# Mutational analysis of a nanobody designed against a sulfur carrier/thiazole synthase protein

The starting design was a 113-residue nanobody (VHH) docked against a sequence from the bifunctional sulfur carrier protein/thiazole synthase of Salinivirga cyanobacteriivorans. All structures and outcomes here were computed, and none was tested experimentally.

Target sequence: MIVNIKNITIFAEGKIKGANLKKTRRFTMKLQINHKEEQFEQNELTLYKLLEIKDLTFKRLLIRVNGKVINENEIGDTKLKDGDQLDIVRIISGG

Starting nanobody: EVQLVESGGGVVQPGGSLRLSCVASRITVSTNFMAWYRQTPGNQRDWLATISTKGILMYADSVKGRFTVSRDNAKNTVYLQMNSLRPEDTALYYCRDLEGSYWGQGTLVTVSS

Predicted complex (target, then binder):
């Protein structure tokens, strides 16, 4: 039986191997987003990926990371780390 | 290692069109945010367009309506269709994988009479 990084018993009914409990990098990144703590299974997270997870991709947004306003030219360079503080506010009109 | 290879650059007259290609290896373009940038001598690289993993498109105001980003997942390739080209679009154009921060070598676009 080969135990892989994604191990164990996704379905225990007689399967010898499967996608089961993994010896995972269950690192939970914690972010403060709009004054609320959120946890993520990723141990590395780009700002674009966070926006995709929250279904905010390509919305008109005001984004601050640790107090710094992030403009559209900077989003692609922004990586998030554990403990970061984010403000993400939708701009409803006329931005 | 991840490799991004841009192509399709060249010399074109104002008002013309070019399509740039970015062929990726060791990453899958459909599962990564992919973006296009350009750079003129002495300046930082400017973001132009991004395609999300869901295929949602985002453009800088300077190119909106003239440039279109797209991808072909079967060819693991991202495209930048550039229309209504202007002399100020002359630059070295780069493809980028935003997840791993990998860049291509760039392809040169020259818009001149």
């Amino acid at each position: 039986m080969i135990v892989n990084i994604k191990n164990i018993t996704i379905f225990a009914e007689g399967k010898i191997k499967g996608a089961n409990l993994k010896k995972t990098r269950r690192f939970t990144m914690k972010l403060q987003i709009n004054h609320k703590e959120e946890q993520f299974e990723q141990n590395e997270l780009t700002l674009y990926k966070l926006l995709e997870i929250k279904d905010l991709t390509f919305k008109r947004l005001l984004i601050r990371v640790n107090g710094k306003v992030i403009n559209e030219n900077e989003i692609g360079d922004t990586k998030l780390k554990d403990g970061d503080q984010l403000d993400i506010v939708r701009i409803i009109s006329g931005g | 290692e991840v490799q991004l290879v841009e192509s399709g650059g060249g010399v074109v007259q104002p008002g013309g069109s070019l399509r740039l290609s970015c062929v990726a290896s060791r990453i899958t373009v459909s599962t990564n945010f992919m973006a296009w940038y350009r750079q003129t001598p002495g300046n930082q690289r400017d973001w132009l367009a991004t395609i999300s993993t869901k295929g949602i498109l985002m453009y800088a105001d300077s190119v909106k309506g003239r440039f279109t980003v797209s991808r072909d997942n079967a060819k693991n390739t991202v495209y930048l269709q550039m229309n209504s080209l202007r002399p100020e679009d002359t630059a070295l154009y780069y493809c980028r994988d935003l997840e791993g921060s990998y860049w291509g070598q760039g392809t040169l676009v020259t818009v001149s009479s």

Numbering is sequential along each chain and follows no antibody scheme. Binder F33 (CDR1) lay against helical target residues Y48, K49 and E52. In CDR2, T50 and T53 hydrogen-bonded to target Y48 and E52, respectively, K54 touched target E52, and I56 rested on target loop residues T57 and F58. Framework W47 met target E72 and N73. In CDR3, R96, L98 and S101 reached target D77, Y48/G76 and K79, respectively. All mutations were in the binder, and each mutant was built on and compared with the current lead, initially the starting design.

1. S52→I replaced a CDR2 serine that grazed target E52. Introduced into this binder, it was a predicted setback for binding. The mutant could not be placed reliably on the target, perhaps because a branched hydrophobic side chain fitted poorly beside the glutamate.

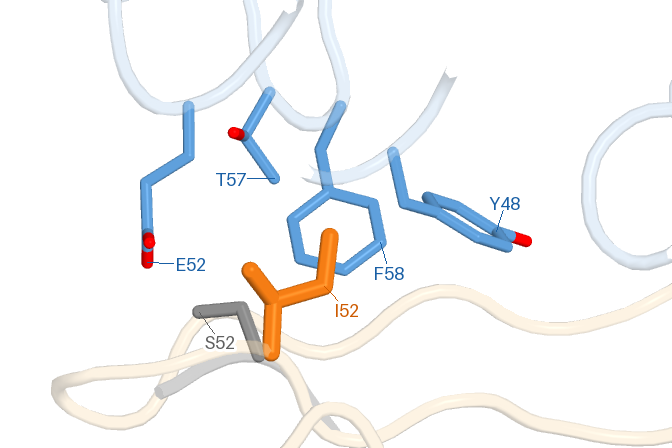
S52→I overlaid on the earlier pose near target Y48, E52, T57 and F58, with the old side chain gray, the new one orange and target residues blue. Here and below, any dashes link polar atoms that lie close in one sampled model; the description keeps to bonds found in a majority of the models.

2. R96→Q altered the CDR3 arginine that formed a salt bridge with target D77. This mutant counted as a loser for predicted binding, and its docking was uncertain. Glutamine is shorter and neutral, so loss of the charge pair was the likely cause.

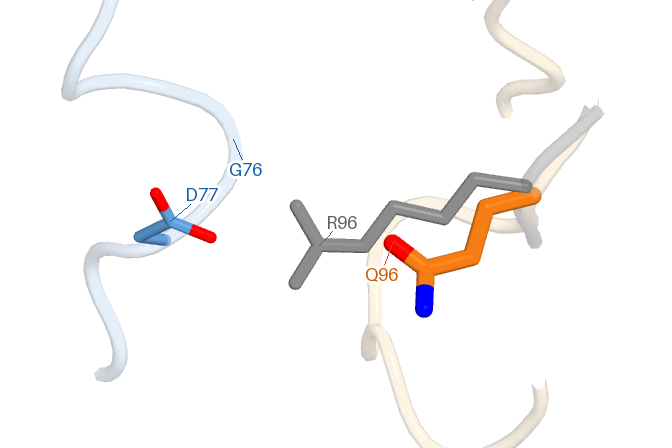
R96→Q overlaid on the earlier pose near target G76 and D77.

3. F33→Y added a hydroxyl to the CDR1 ring lying against target Y48, K49 and E52. The model indicated impaired binding and gave no dependable pose. The site may have lacked room or a hydrogen-bond partner for the hydroxyl.

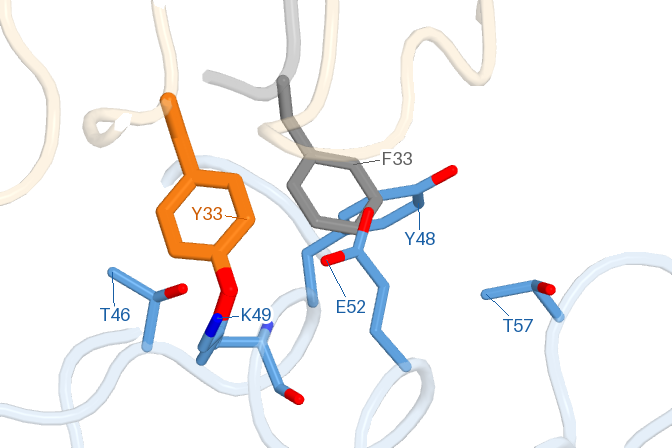
F33→Y with target T46, Y48, K49, E52 and T57.

4. L98→I moved the branch point of a CDR3 side chain touching target Y48 and G76. Predicted affinity was greatly improved, and the mutant became the current lead. I98 kept both partners, while binder R96 gained a hydrogen bond to the target G76 backbone and binder E99 gained one to target T46. The bond from binder S101 to target K79 was lost. Branching nearer the backbone may have seated the whole loop more favorably.

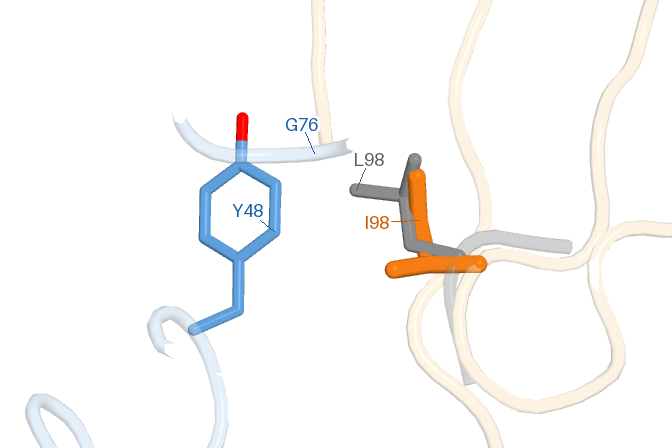
L98→I with target Y48 and G76.

5. I98→Q put an amide in place of the isoleucine resting on target Y48 and G76. It was a major setback for modelled binding. No reliable complex emerged, suggesting that the tyrosine ring and exposed glycine surface needed a nonpolar partner.

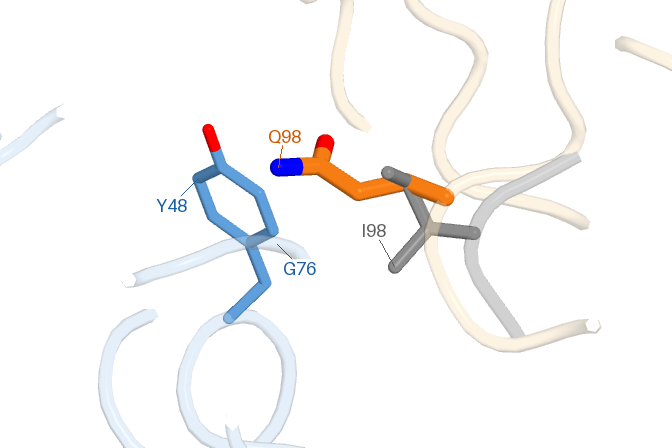
I98→Q overlaid on the earlier pose near target Y48 and G76.

6. M58→G removed a CDR2 side chain that contacted target Y48 and F58. It ranked as a winner for predicted binding and was carried forward. The glycine only brushed target F58, so the contacts did not explain the gain, although relief of crowding was one possibility.

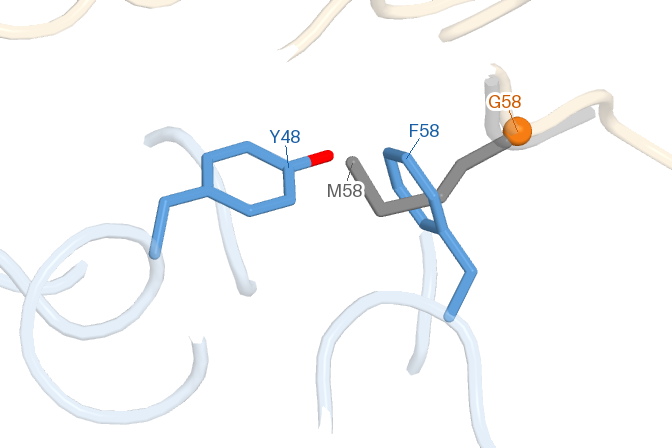
M58→G with target Y48 and F58.

7. I98→P placed a ring at the CDR3 position facing target Y48 and G76. The model pointed to weaker binding. Proline still touched both residues, but it may have filled the space less well or constrained the backbone unfavorably. Nonpolar character alone appeared insufficient here.

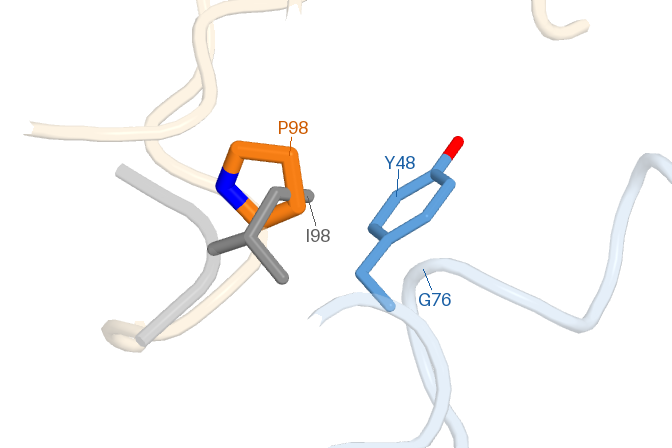
I98→P with target Y48 and G76.

8. T53→R and L57→V were combined in CDR2. T53 had lain against and hydrogen-bonded to target E52, whereas L57 had made slight contact with target F58. Predicted affinity was severely compromised, and the binding mode was unresolved. Replacing a short hydrogen-bonding side chain with a bulky one was a plausible cause, but neither mutation was tested alone.

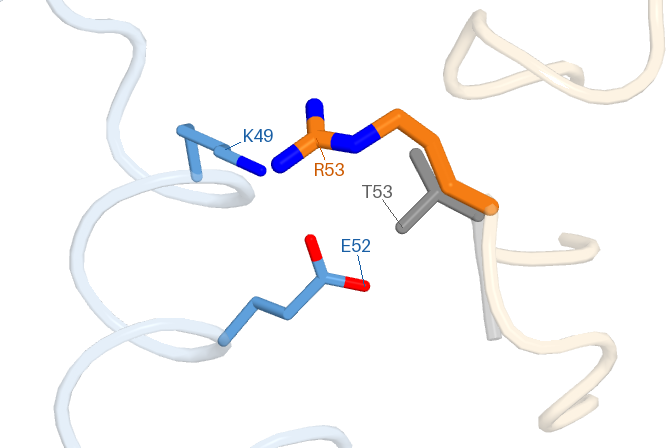
T53→R overlaid on the earlier pose near target K49 and E52.

9. L57→R and S101→A were introduced together. L57 had skimmed target F58, and S101 was again hydrogen-bonded to target K79 in the current lead. The pair was about neutral for predicted binding and was not retained. R57 and A101 made only marginal contact with those same partners, suggesting that the hydrogen bond was dispensable, unless the two mutations offset each other.

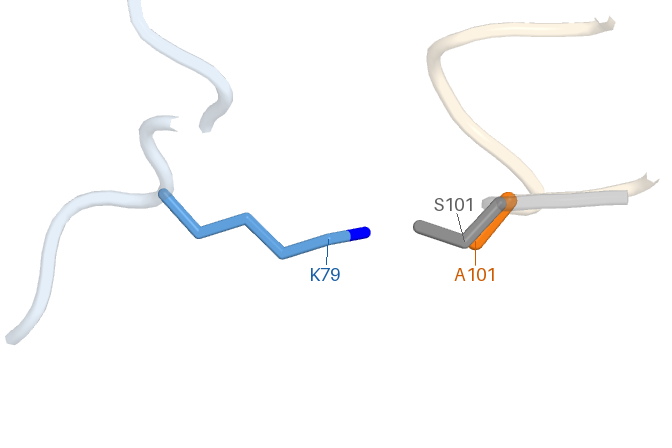
S101→A with target K79.

10. L57→M and S101→N changed the same two residues, next to target F58 and bonded to target K79, respectively. This mutant was a winner for modelled binding, and both mutations entered the current lead. M57 scarcely met target F58, N101 had no persistent partner, and binder W47 lost its backbone hydrogen bond to target N73. These contacts did not account for the gain, and neither mutation could be credited individually.

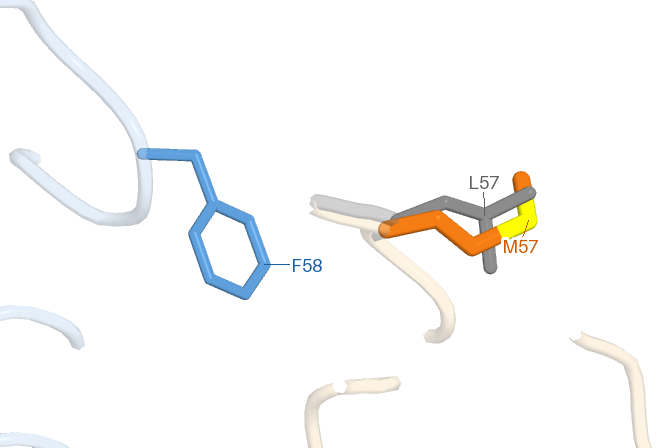
L57→M with target F58.

11. F33→L replaced the aromatic ring, which now contacted target Y48, E52 and T57. The model indicated strongly impaired binding. Leucine reached only target Y48. New hydrogen bonds from binder W47 to target Y48 and N73, and a salt bridge from binder K54 to target D55, did not compensate. Taken with the tyrosine mutant, this suggested a site suited to a flat, wholly nonpolar ring.

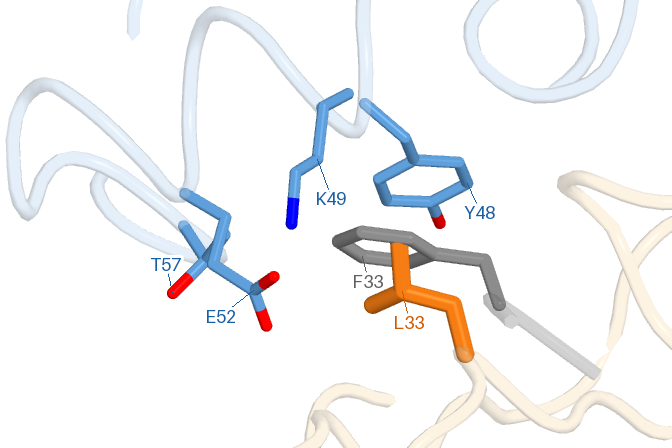
F33→L with target Y48, K49, E52 and T57.

12. T50→I altered a CDR2 threonine that hydrogen-bonded to target Y48 and touched both that residue and target F58. Predicted affinity fell sharply. Isoleucine touched both rings but could not make the hydrogen bond, which probably mattered. Nearby, binder R45 and W47 gained backbone hydrogen bonds to target N73, while W47 lost its packing against that residue.

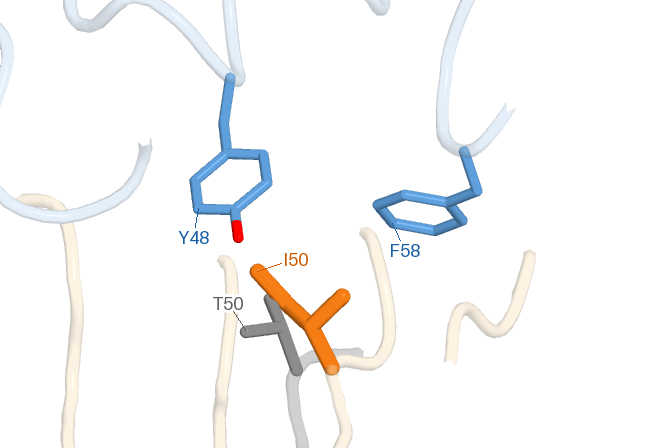
T50→I with target Y48 and F58.

13. T50→R put a long, charged side chain at the same position, beside target Y48 and F58. It was a large setback for predicted binding. R50 kept contact with target Y48 but lost the hydrogen bond and the target F58 contact, and binder T53 no longer lay against target E52. Hydrogen bonds gained by binder W47 and E99 did not offset this. Both substitutions implied a need for a small hydroxyl-bearing residue.

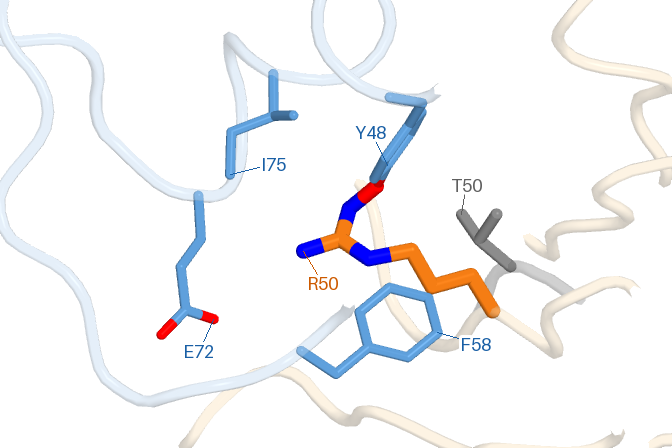
T50→R with target Y48, F58, E72 and I75.

14. S52→P changed the CDR2 serine, now in light contact with target E52 and T57. It was a heavy loser for predicted binding, and the model found no convincing placement. Proline lacks both the hydroxyl and the backbone NH, and may have distorted the loop carrying binder T53.

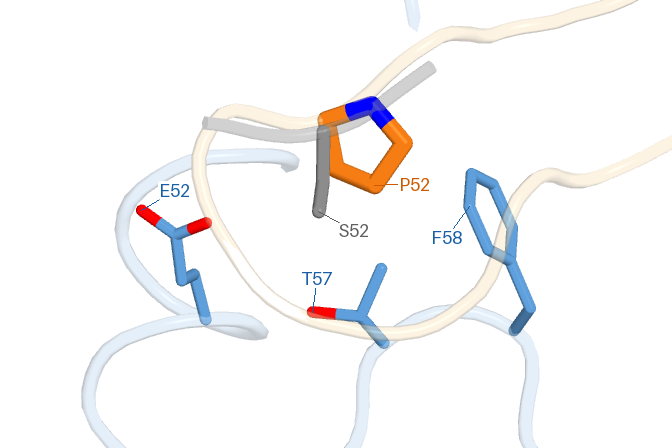
S52→P overlaid on the earlier pose near target E52, T57 and F58.

15. R96→N shortened the residue that bound both target D77 and the target G76 backbone. The model gave much poorer binding, with no trustworthy pose. Like glutamine, asparagine presumably lacked the reach and charge to replace arginine.

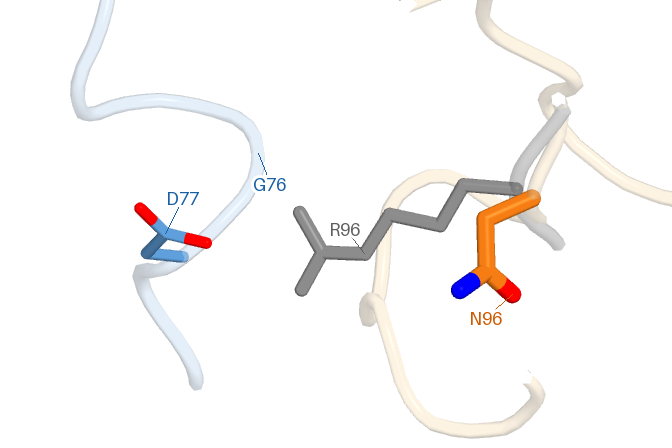
R96→N overlaid on the earlier pose near target G76 and D77.

16. I56→K introduced a charge at a CDR2 position resting on target F58. Predicted affinity was improved, and the mutant became the current lead. K56 preserved that contact and added a salt bridge to target D55. Lysine probably suited the site because its hydrocarbon stem could lie against the ring while its amine reached the acid.

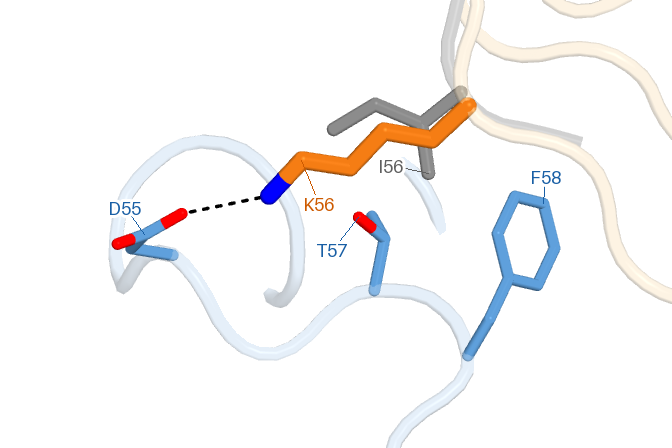
I56→K with target D55, T57 and F58.

17. R96→L put a nonpolar residue in place of the arginine bonded to target G76 and D77. It was a severe setback for computed binding. L96 held no stable contact with the target, and binder K64 came close to the like-charged target R60. All three replacements at position 96 thus pointed to the importance of a long, positive side chain.

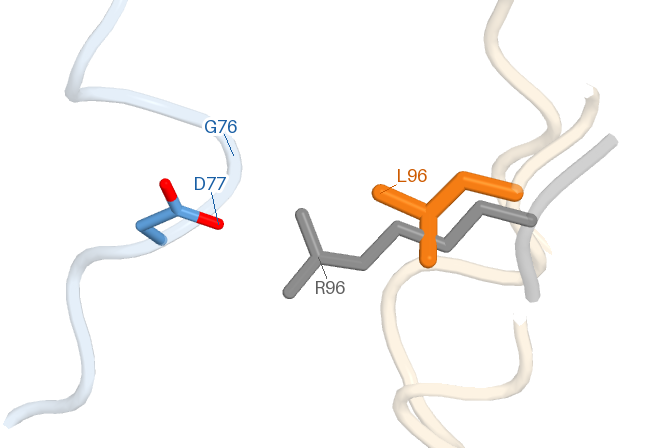
R96→L with target G76 and D77.

18. S52→I was tested on the current lead, in which the serine lay against target F58. It was a loser for predicted binding by a wide margin. I52 touched target E52, T57 and F58, and binder W47, K56 and D61 gained polar contacts. However, binder T53 lost its packing and backbone hydrogen bond with target E52, and binder F33 lost target T57. The added bulk apparently displaced more valuable interactions.

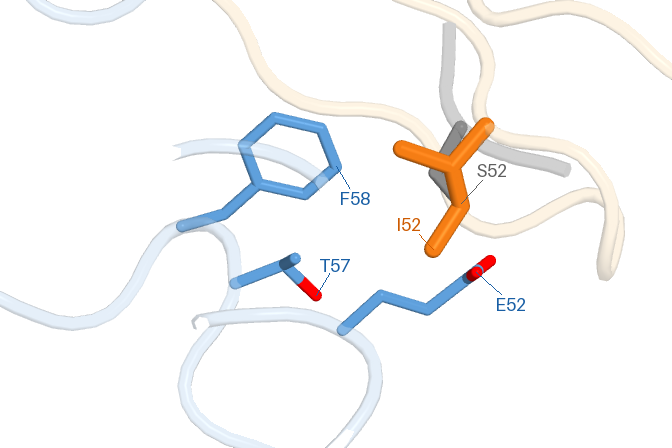
S52→I with target E52, T57 and F58.

19. E99→D shortened a CDR3 acid in loose contact with target T46, K49 and K79. The model indicated essentially unaltered binding, and the mutation was not kept. D99 formed a hydrogen bond to target T46 and a salt bridge to target K49, which also gained a backbone hydrogen bond with binder T31. These bonds may have added little because they competed with water.

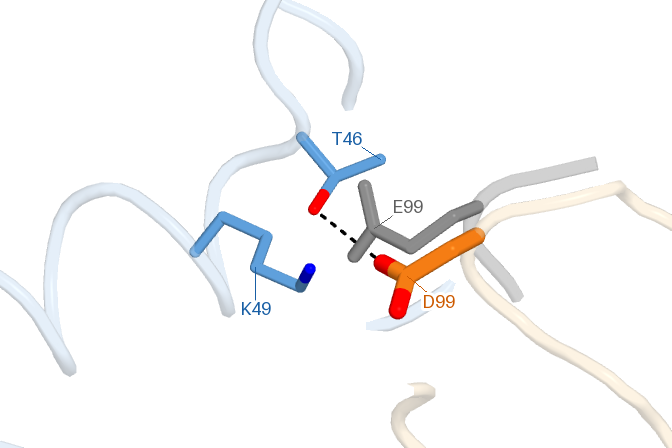
E99→D with target T46 and K49.

The best design overall was mutant 16, carrying I56→K, L57→M, M58→G, L98→I and S101→N. Its interface was modelled with confidence, and its predicted binding was far better than that of the starting design.

Final nanobody: EVQLVESGGGVVQPGGSLRLSCVASRITVSTNFMAWYRQTPGNQRDWLATISTKGKMGYADSVKGRFTVSRDNAKNTVYLQMNSLRPEDTALYYCRDIEGNYWGQGTLVTVSS

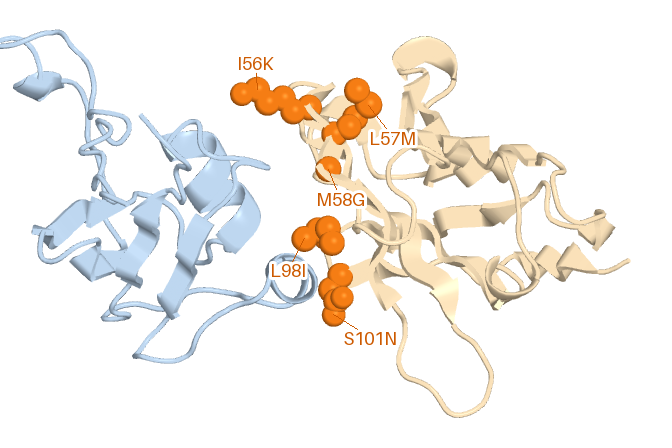
The final complex, with the target pale blue, the binder pale orange and side chains differing from the start shown as orange spheres.

The predictions favored a binder that surrounded target Y48 with closely fitted side chains: phenylalanine at 33, a hydrogen-bonding threonine at 50 and isoleucine at 98. Around this core, they favored long, positive residues facing target acids, with R96 at target D77 and the G76 backbone, and K56 at target D55 and F58. Small residues were preferred at binder positions 52 (serine) and 58 (glycine). Binder T53 and K54 at target E52, and binder W47 at target E72 and N73, completed the interface, although none was mutated alone. Binder positions 57, 99 and 101 appeared more tolerant.

The predictions argued against neutral residues at 96, bulk at 50 or 52, proline at 52 or 98, a polar side chain at 98, and even conservative replacement of F33. Additional contacts were no guarantee of better predicted binding, particularly when they came at the expense of those with target Y48, E52 or D77.